# Designing a minibinder against the Ferrimonas chaperone Skp

The target is Skp, the periplasmic chaperone for outer membrane proteins, from Ferrimonas: MKKVIATAALMLATLAPAAHAEQKIAVIDMGAVIAQHPEREAVAQKMEQDFAERIAAVRSLQEELQELAQKMQKDAALMSDAQKTEMERKGQSLQADLQLKGQALEEDMQKRQNDEQRKILMQVQGAIQTVAEQGGYDIVLEARSVVFADEQHNISAKVLEAVTKGN

The starting binder has 68 residues: SSDSSFRPLMRRLRALLQADSALFQALFNNDGISAKELLKLVDELRKEFDEFWPGFFDAFFDDPYDDD

Predicted starting complex, target first:
């Protein structure tokens, strides 16, 4: 009886101090950091500038095809077979060009957005590491995975500041 | 709609290209009923695209925690 009690007390005494003294935990709201990224608006403006002419060209082709389709729909009963064949050939050419340019535009804009988002995420990850090292944090948790954290442990603002200066 | 995020705009562009393709197919196949309905759809999708495109890149990133 006494021998077992003494062993249990020793085991409890050796575990408790080490577990509490050696870990410092931070939390971060990754969504807020990404949404408030200082380069967000500049990247958006650059993408708009880079794609503006291609967007206008796709819209122009679509307007031409829509006008052709309306004319064919309106005048179908009055068209000769030769007129129908010519309008169909023109429509096929416009449709092919529209689909080619429209699909390329969609793909290029999506790729560009993915590339810019990846660069932003890499910058944020680097800033998290810097802030964690400077603050002595051993673990950084996503705020949405945590039921409660004191705001003093929230490093989102510090990470945003580090991203701004590291640019 | 005030949603100017990148993903909804790309979805609208894709829908517009698909509707244009379907319209041309209906016209080529002499399906006047489908062509009439598709002309109306294309016009609506174009107006929606024109509404969103001027602010298109203001909301560059998808926030995974944003339900808008």
């Amino acid at each position: 009886m006494k021998k077992v009690i003494a062993t249990a007390a020793l085991m409890l005494a050796t575990l408790a101090p080490a577990a509490h003294a050696e870990q410092k935990i931070a939390v971060i709201d990754m969504g807020a950091v990404i949404a408030q990224h200082p380069e967000r608006e500049a990247v958006a403006q650059k993408m708009e500038q880079d794609f503006a002419e291609r967007i206008a060209a796709v819209r122009s082709l679509q307007e031409e095809l829509q006008e052709l389709a309306q004319k064919m729909q309106k005048d179908a009963a009055l068209m000769s077979d030769a007129q129908k064949t010519e309008m169909e050939r023109k429509g096929q050419s416009l449709q092919a060009d529209l689909q080619l340019k429209g699909q390329a535009l969609e793909e290029d804009m999506q790729k560009r957005q993915n590339d810019e988002q990846r660069k932003i995420l890499m910058q944020v990850q680097g800033a998290i590491q810097t802030v964690a090292e400077q603050g002595g944090y051993d673990i950084v948790l996503e705020a949405r995975s945590v039921v409660f954290a004191d705001e003093q442990h929230n490093i989102s603002a510090k990470v945003l500041e580090a991203v701004t200066k590291g640019n | 709609s005030s949603d100017s995020s990148f993903r909804p705009l790309m979805r609208r562009l894709r829908a517009l290209l698909q509707a244009d393709s379907a319209l041309f197919q209906a016209l080529f196949n002499n399906d006047g009923i489908s062509a009439k309905e598709l002309l109306k759809l294309v016009d609506e999708l174009r107006k929606e695209f024109d509404e969103f495109w001027p602010g298109f890149f203001d909301a560059f990133f998808d926030d995974p925690y944003d339900d808008d």

The site is largely helical. The binder's first helix lies along target Leu98, Gly102, Glu106 and Met109, while its second faces a more polar stretch around target Arg59, Gln62 and Gln66. Its third helix and tail reach target Met47, Arg40, Ile120 and Arg144.

Every structure and binding outcome here is a prediction, and nothing has been measured. Each design is made from, and compared with, the best one so far, which we call the template.

## 1. M10L, D63L and P64E

Computationally, the binder carrying M10L, D63L and P64E binds less well than the template. In the first helix, Leu10 keeps methionine's contact with target Met109 but trades Glu106 for Gln110. In the tail, Leu63 leans on target Ile34 instead of Gly31, and Glu64, like the proline before it, finds no lasting partner. These modest rearrangements do not identify a culprit, and the starting design remains the template.

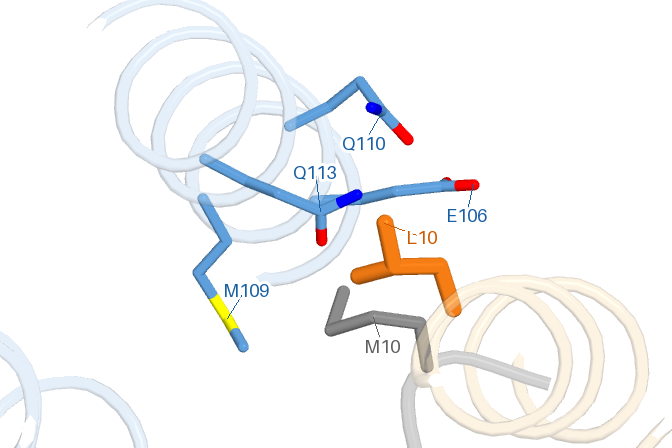
M10L beside target Glu106, Met109, Gln110 and Gln113, with the old side chain gray, the new one orange and target residues blue. Throughout, dashed lines are the polar contacts of just the one model drawn; the description keeps to bonds found in a majority of the models.

## 2. R7E, M10L and D63L

The predicted effect of R7E, M10L and D63L on binding is detrimental. The binder can no longer be placed reliably, so there are no new contacts to interpret. Its Arg7 has no consistent partner in the template, which leaves the cost of reversing that charge unclear. The template stands.

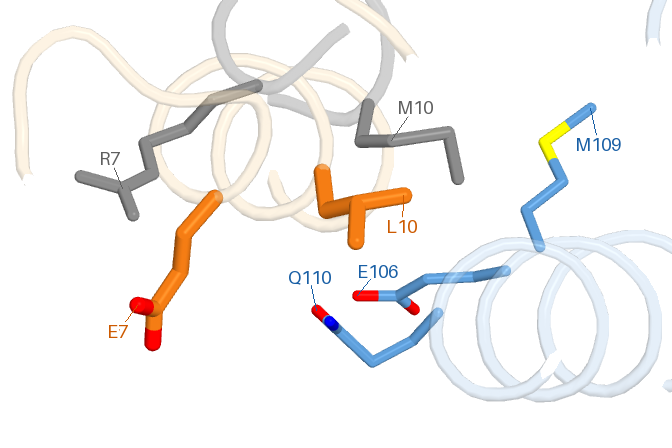
M10L and R7E with target Glu106, Met109 and Gln110.

## 3. L17I and S21V

Under L17I and S21V, predicted affinity drops sharply. In the template, binder Leu17 rests against target Leu98 and Gly102, while Ser21 only grazes Gln95 and Gln99. Both new residues branch at the beta carbon, crowding a helical backbone, and this might disturb the fit. The modelled complex is too uncertain to confirm that, and the pair is set aside.

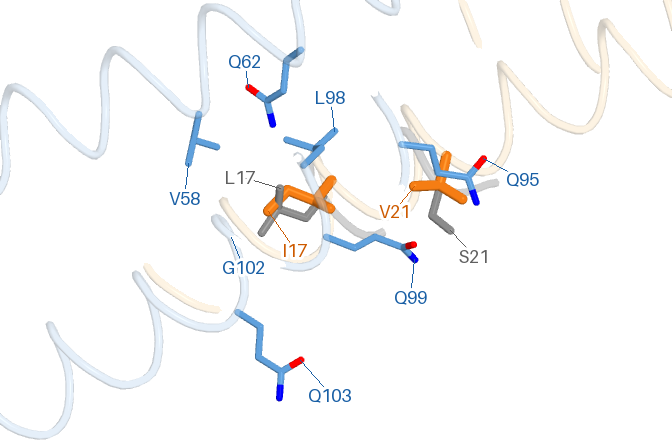
L17I and S21V near target Leu98, Gln99 and Gly102.

## 4. M10L and L13F

The binder with M10L and L13F is computed to bind better than the template. Its Leu13 reached only target Glu106, whereas Phe13 also covers Val58, Gly102 and Leu105. Binder Leu10 retains target Glu106 and Met109 and adds Gln110.

Glycine leaves a hollow on a helix surface, and a ring plausibly fills the space around target Gly102 better than leucine does. That makes Phe13 the likelier contributor, although it is not tested alone. Both replacements enter the template.

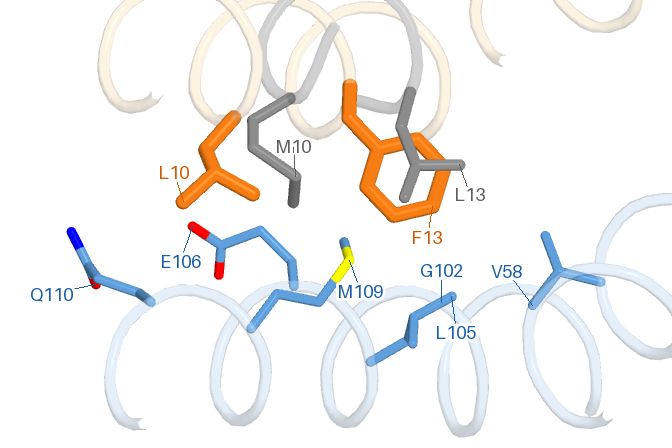
L13F and M10L against target Val58, Gly102, Leu105, Glu106 and Met109.

## 5. L39G, R46Y and D50Y

Together, L39G, R46Y and D50Y have a roughly neutral effect on modelled binding. All three lie in the second helix. Gly39 gives up leucine's packing against target Ala69 and Gln70, and Tyr50 forfeits the salt bridge to target Arg59. Tyr46 lies against target Leu65 and Gln66, losing arginine's salt bridge to Glu63 and hydrogen bond to Gln66.

Surprisingly little is paid for these losses. Perhaps the new ring compensates, or these polar contacts are worth little. The template is unchanged.

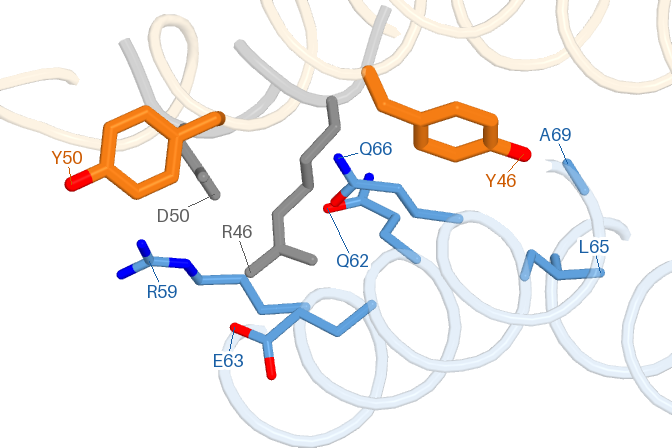
R46Y and D50Y facing target Arg59, Glu63, Leu65 and Gln66.

## 6. L17I, S21V and F60V

With L17I, S21V and F60V, predicted affinity goes up. Binder Ile17 keeps only target Gly102 among leucine's partners, but Val21 now packs against Leu98 and Gln99, which serine scarcely engaged. In the third helix, Val60 releases target Val43 and Glu116, retains Met47 and Gln113, and makes backbone hydrogen bonds to Gln113 and Gln117. The smaller side chain may let the backbone approach more closely.

The same L17I and S21V pair fares very badly in design 3, so its value depends on context: F60V, the earlier M10L and L13F, or both could make the difference. All three replacements are carried forward.

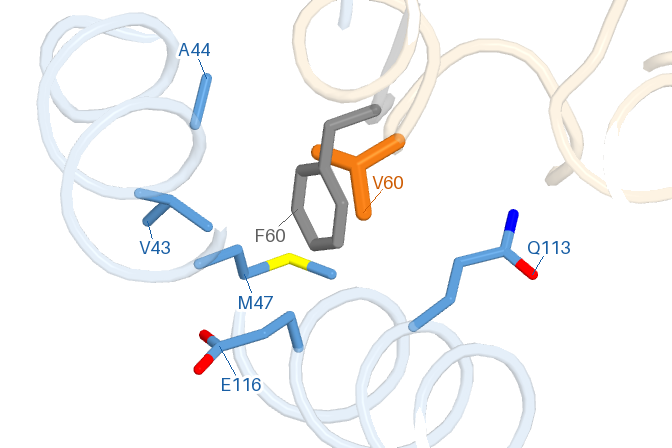
F60V among target Val43, Ala44, Met47, Gln113 and Glu116.

## 7. F13Y, F24E and D63E

In the model, the binder carrying F13Y, F24E and D63E compares unfavorably with the template. Tyr13 loses phenylalanine's contact with target Leu105. Glu24 stays against target Leu65 and Gln66 but loses Gln95, and Glu63, where aspartate had no regular partner, comes close to the like-charged target Asp29.

A hydroxyl and a carboxylate beside nonpolar surface may be costly to strip of water, and repulsion in the tail could add to the penalty. None is kept.

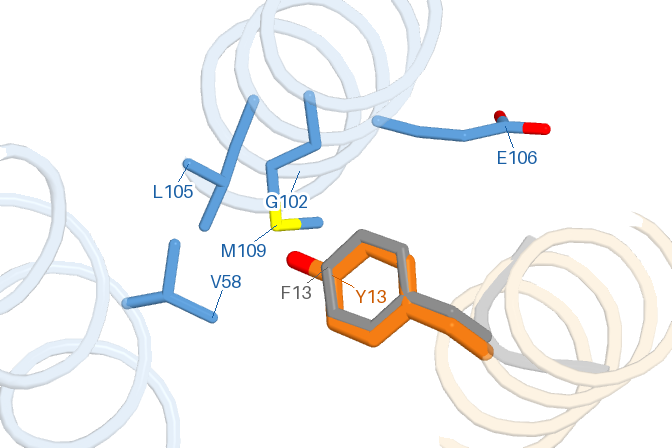
F13Y with target Val58, Gly102, Leu105, Glu106 and Met109.

## 8. Q25N and V42I

The computed effect of Q25N and V42I is neutral. The shorter Asn25 only brushes target Gln95, against which glutamine packed. In the second helix, Ile42 meets target Gln66 just as valine did, so its extra carbon finds no new partner. Both positions appear to tolerate small changes, and the template stays.

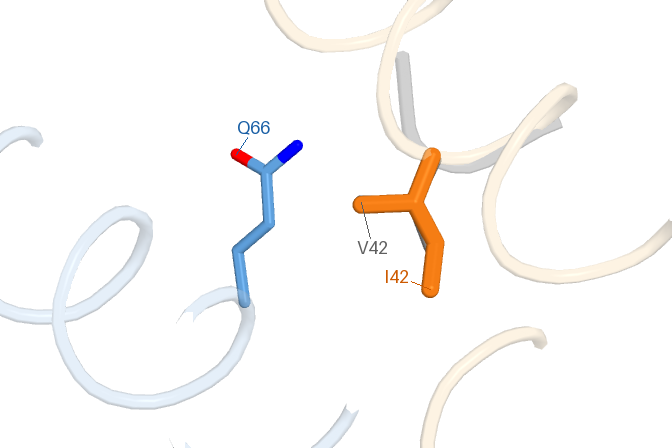
V42I next to target Gln66.

## 9. L39K and A59Y

Under L39K and A59Y, expected affinity goes down. Binder Leu39 sits against target Ala69, Gln70 and Gln73, while Lys39 holds none of them. Tyr59 gains nothing over an alanine that merely skimmed target Arg40.

The lost leucine packing is a tempting explanation, but design 5 absorbs a glycine there. The lysine's charge, the tyrosine's bulk or accompanying shifts in the first helix may matter instead. We keep the template.

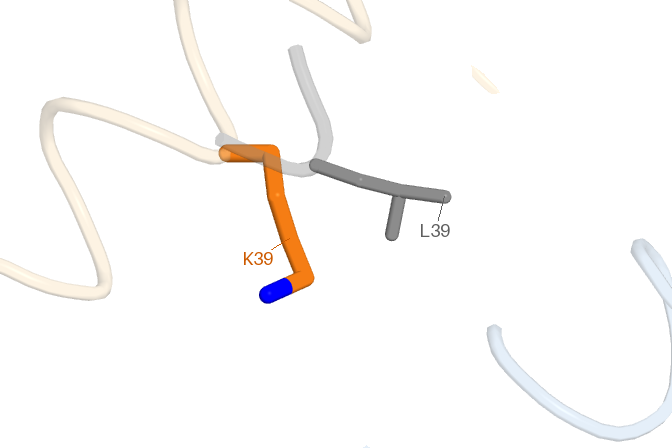
L39K, with the old binder laid onto the new pose and no target residue close enough to draw.

## 10. R14S, D63N and Y65F

The binder bearing R14S, D63N and Y65F is predicted to bind far less well than the template. Ser14 is short and uncharged, and cannot reproduce arginine's packing and salt bridge with target Glu106. In the tail, Phe65 keeps target Met30 but loses Arg144, including a backbone hydrogen bond, while Asn63 picks up Gly31.

Weakening two separate anchors could account for so large a fall, though their shares cannot be separated. All three are discarded.

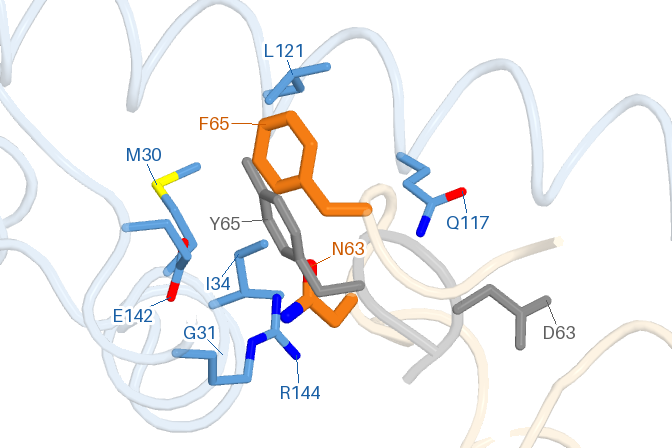
Y65F and D63N near target Met30, Gly31, Ile34 and Arg144.

## 11. A35P, R46D and P64E

The modelled effect of A35P, R46D and P64E is favorable. Pro35, at the start of the second helix where proline is easily accommodated, adds target Met72 to alanine's contact with Gln73. Asp46 sheds most of arginine's contacts but still hydrogen bonds to target Gln66, and it removes a positive charge from beside Arg59. Glu64 exchanges proline's packing on target Ile34 and Gln117 for a salt bridge to Arg144.

Binder Arg7 also gains a hydrogen bond to target Gln117. Better charge matching is a reasonable interpretation, although Glu64 finds no such partner in design 1. This becomes the template.

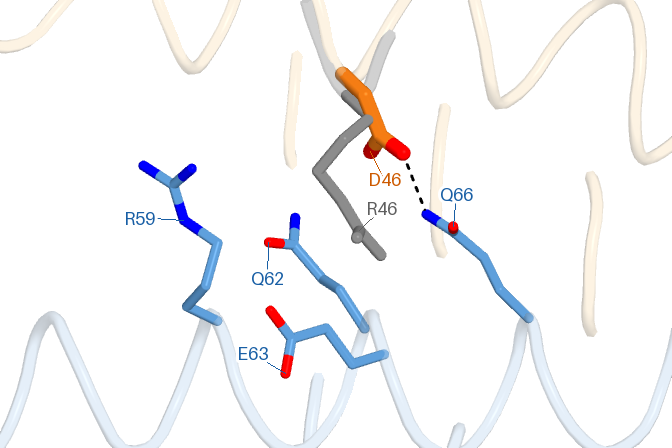
R46D opposite target Arg59, Gln62, Glu63 and Gln66.

## 12. D20T, S34T and D63L

With D20T, S34T and D63L, computed affinity falls. In this template, binder Asp20 hydrogen bonds to target Gln62 and Asp63 to target Gln113. Thr20 and Leu63 give up those bonds to pack on target Leu98 and Ile34, respectively, while binder position 34 stays clear of the interface. The added packing apparently does not repay the lost polar contacts, and the template is retained.

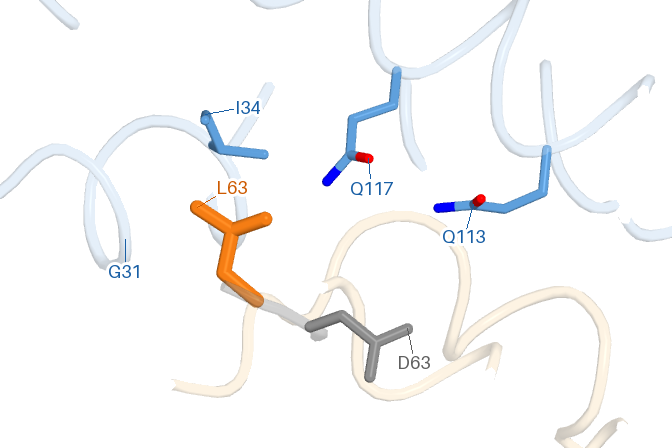
D63L with target Gly31, Ile34, Gln113 and Gln117.

## 13. I33L and D63L

Computationally, the binder with I33L and D63L falls short of the template. Its loop residue 33 has no persistent target contact in either form. Leu63 spreads across target Met30, Gly31 and Ile34, but the bond to Gln113 goes, as do those from binder Arg7 to target Asn114 and Gln117.

Every design containing D63L loses ground, which casts suspicion on it without isolating it. Neither replacement is adopted.

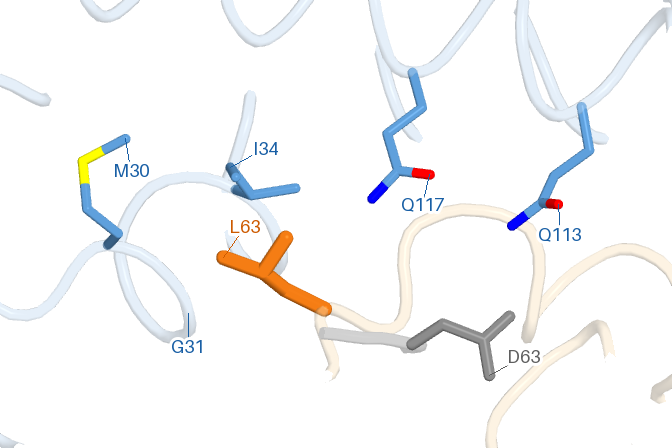
D63L among target Met30, Gly31, Ile34, Gln113 and Gln117.

## 14. F13I, L39N and F61E

The predicted effect of F13I, L39N and F61E is strongly detrimental, and the binder shifts on the target. Ile13 loses the ring's contacts with target Leu105, Glu106 and Met109. Asn39 swaps leucine's packing for a hydrogen bond to target Gln70.

Binder Phe61 occupied a broad patch including target Ile34, Val43 and Ile120. Glu61 leaves it, making a backbone hydrogen bond to target Arg40 but landing beside the like-charged Glu41. Removing two aromatic anchors probably explains much of the damage. The template holds.

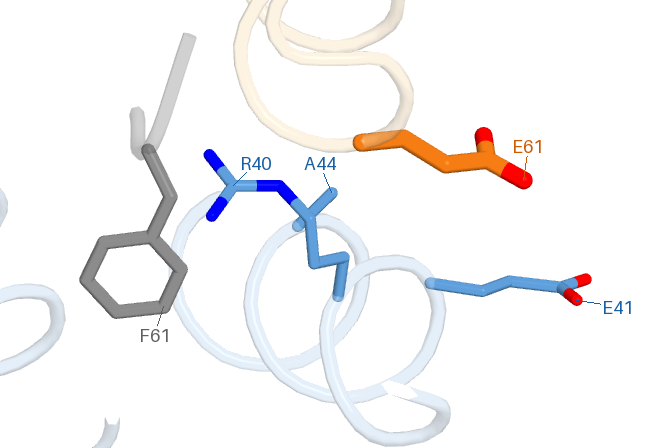
F61E near target Arg40, Glu41 and Ala44, with the old binder laid onto the new pose.

## 15. D20T and I33L

Under D20T and I33L, modelled affinity declines. Binder Thr20 again trades the hydrogen bond to target Gln62 for contact with Leu98, while neighboring binder Val21 loses its hold on that leucine. Binder Leu33 remains out of contact. The threonine may simply displace useful packing, though an indirect effect of I33L cannot be excluded. The template is kept.

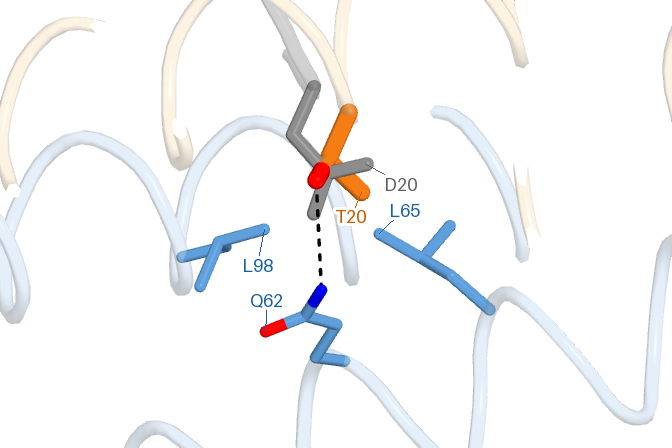
D20T with target Gln62, Leu65 and Leu98.

## 16. R14K, N29T and E64D

The binder carrying R14K, N29T and E64D is expected to bind about as well as the template. Lys14 packs against target Glu106 as arginine does, and Asp64 preserves the salt bridge to target Arg144. Thr29 loses asparagine's hydrogen bond to target Gln92 with no evident net cost. Conserving charge at binder positions 14 and 64 seems sufficient here, but there is no gain to carry forward.

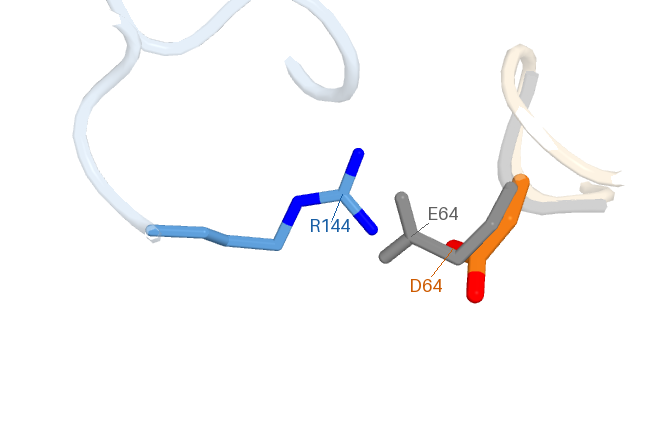
E64D beside target Arg144.

## The best design

Design 11 is the best overall, with a confidently modelled interface and far better predicted binding than the start. It combines M10L, L13F, L17I, S21V, A35P, R46D, F60V and P64E.

Its sequence is: SSDSSFRPLLRRFRALIQADVALFQALFNNDGISPKELLKLVDELDKEFDEFWPGFFDAVFDDEYDDD

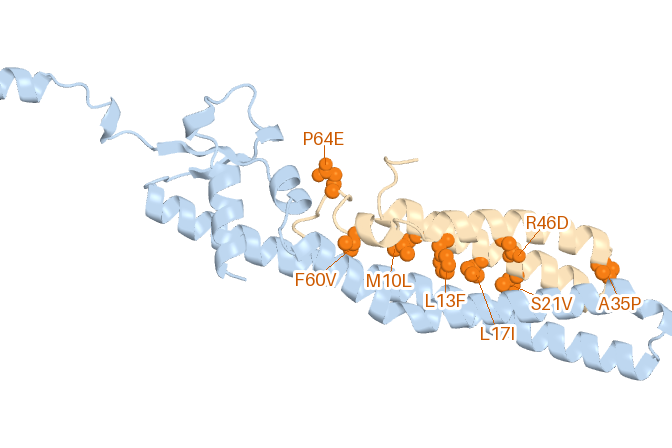
The final complex, with the target pale blue, the binder pale orange and side chains that differ from the start as orange spheres.

## What this target wants

The predictions favor a nonpolar face on the binder's first helix: Leu10 and Phe13 over target Met109 and Leu105, Ile17 against Gly102, Val21 against Leu98, and Phe24 and Phe28 around Leu65. At the other end, binder Phe57 and the compact Val60 cover target Met47, while Phe61 fills the patch by Ile34 and Ile120. Binder Pro35 and Leu39 pack around target Gln73.

Around this core, the models prefer a long basic residue at binder position 14 facing target Glu106, and an acid at 64 facing Arg144. Binder Asp20, Asp46 and Asp63 supply hydrogen bonds to target Gln62, Gln66 and Gln113, respectively.

The predictions argue against shrinking the ring at binder position 13 or making it polar, putting acids at 24 or 61, shortening 14 to serine, and trading Asp20 or Asp63 for extra packing. Because the replacements come in groups, these preferences are inferred from combinations, and a pair that costs predicted affinity in one template can belong to an improvement in another.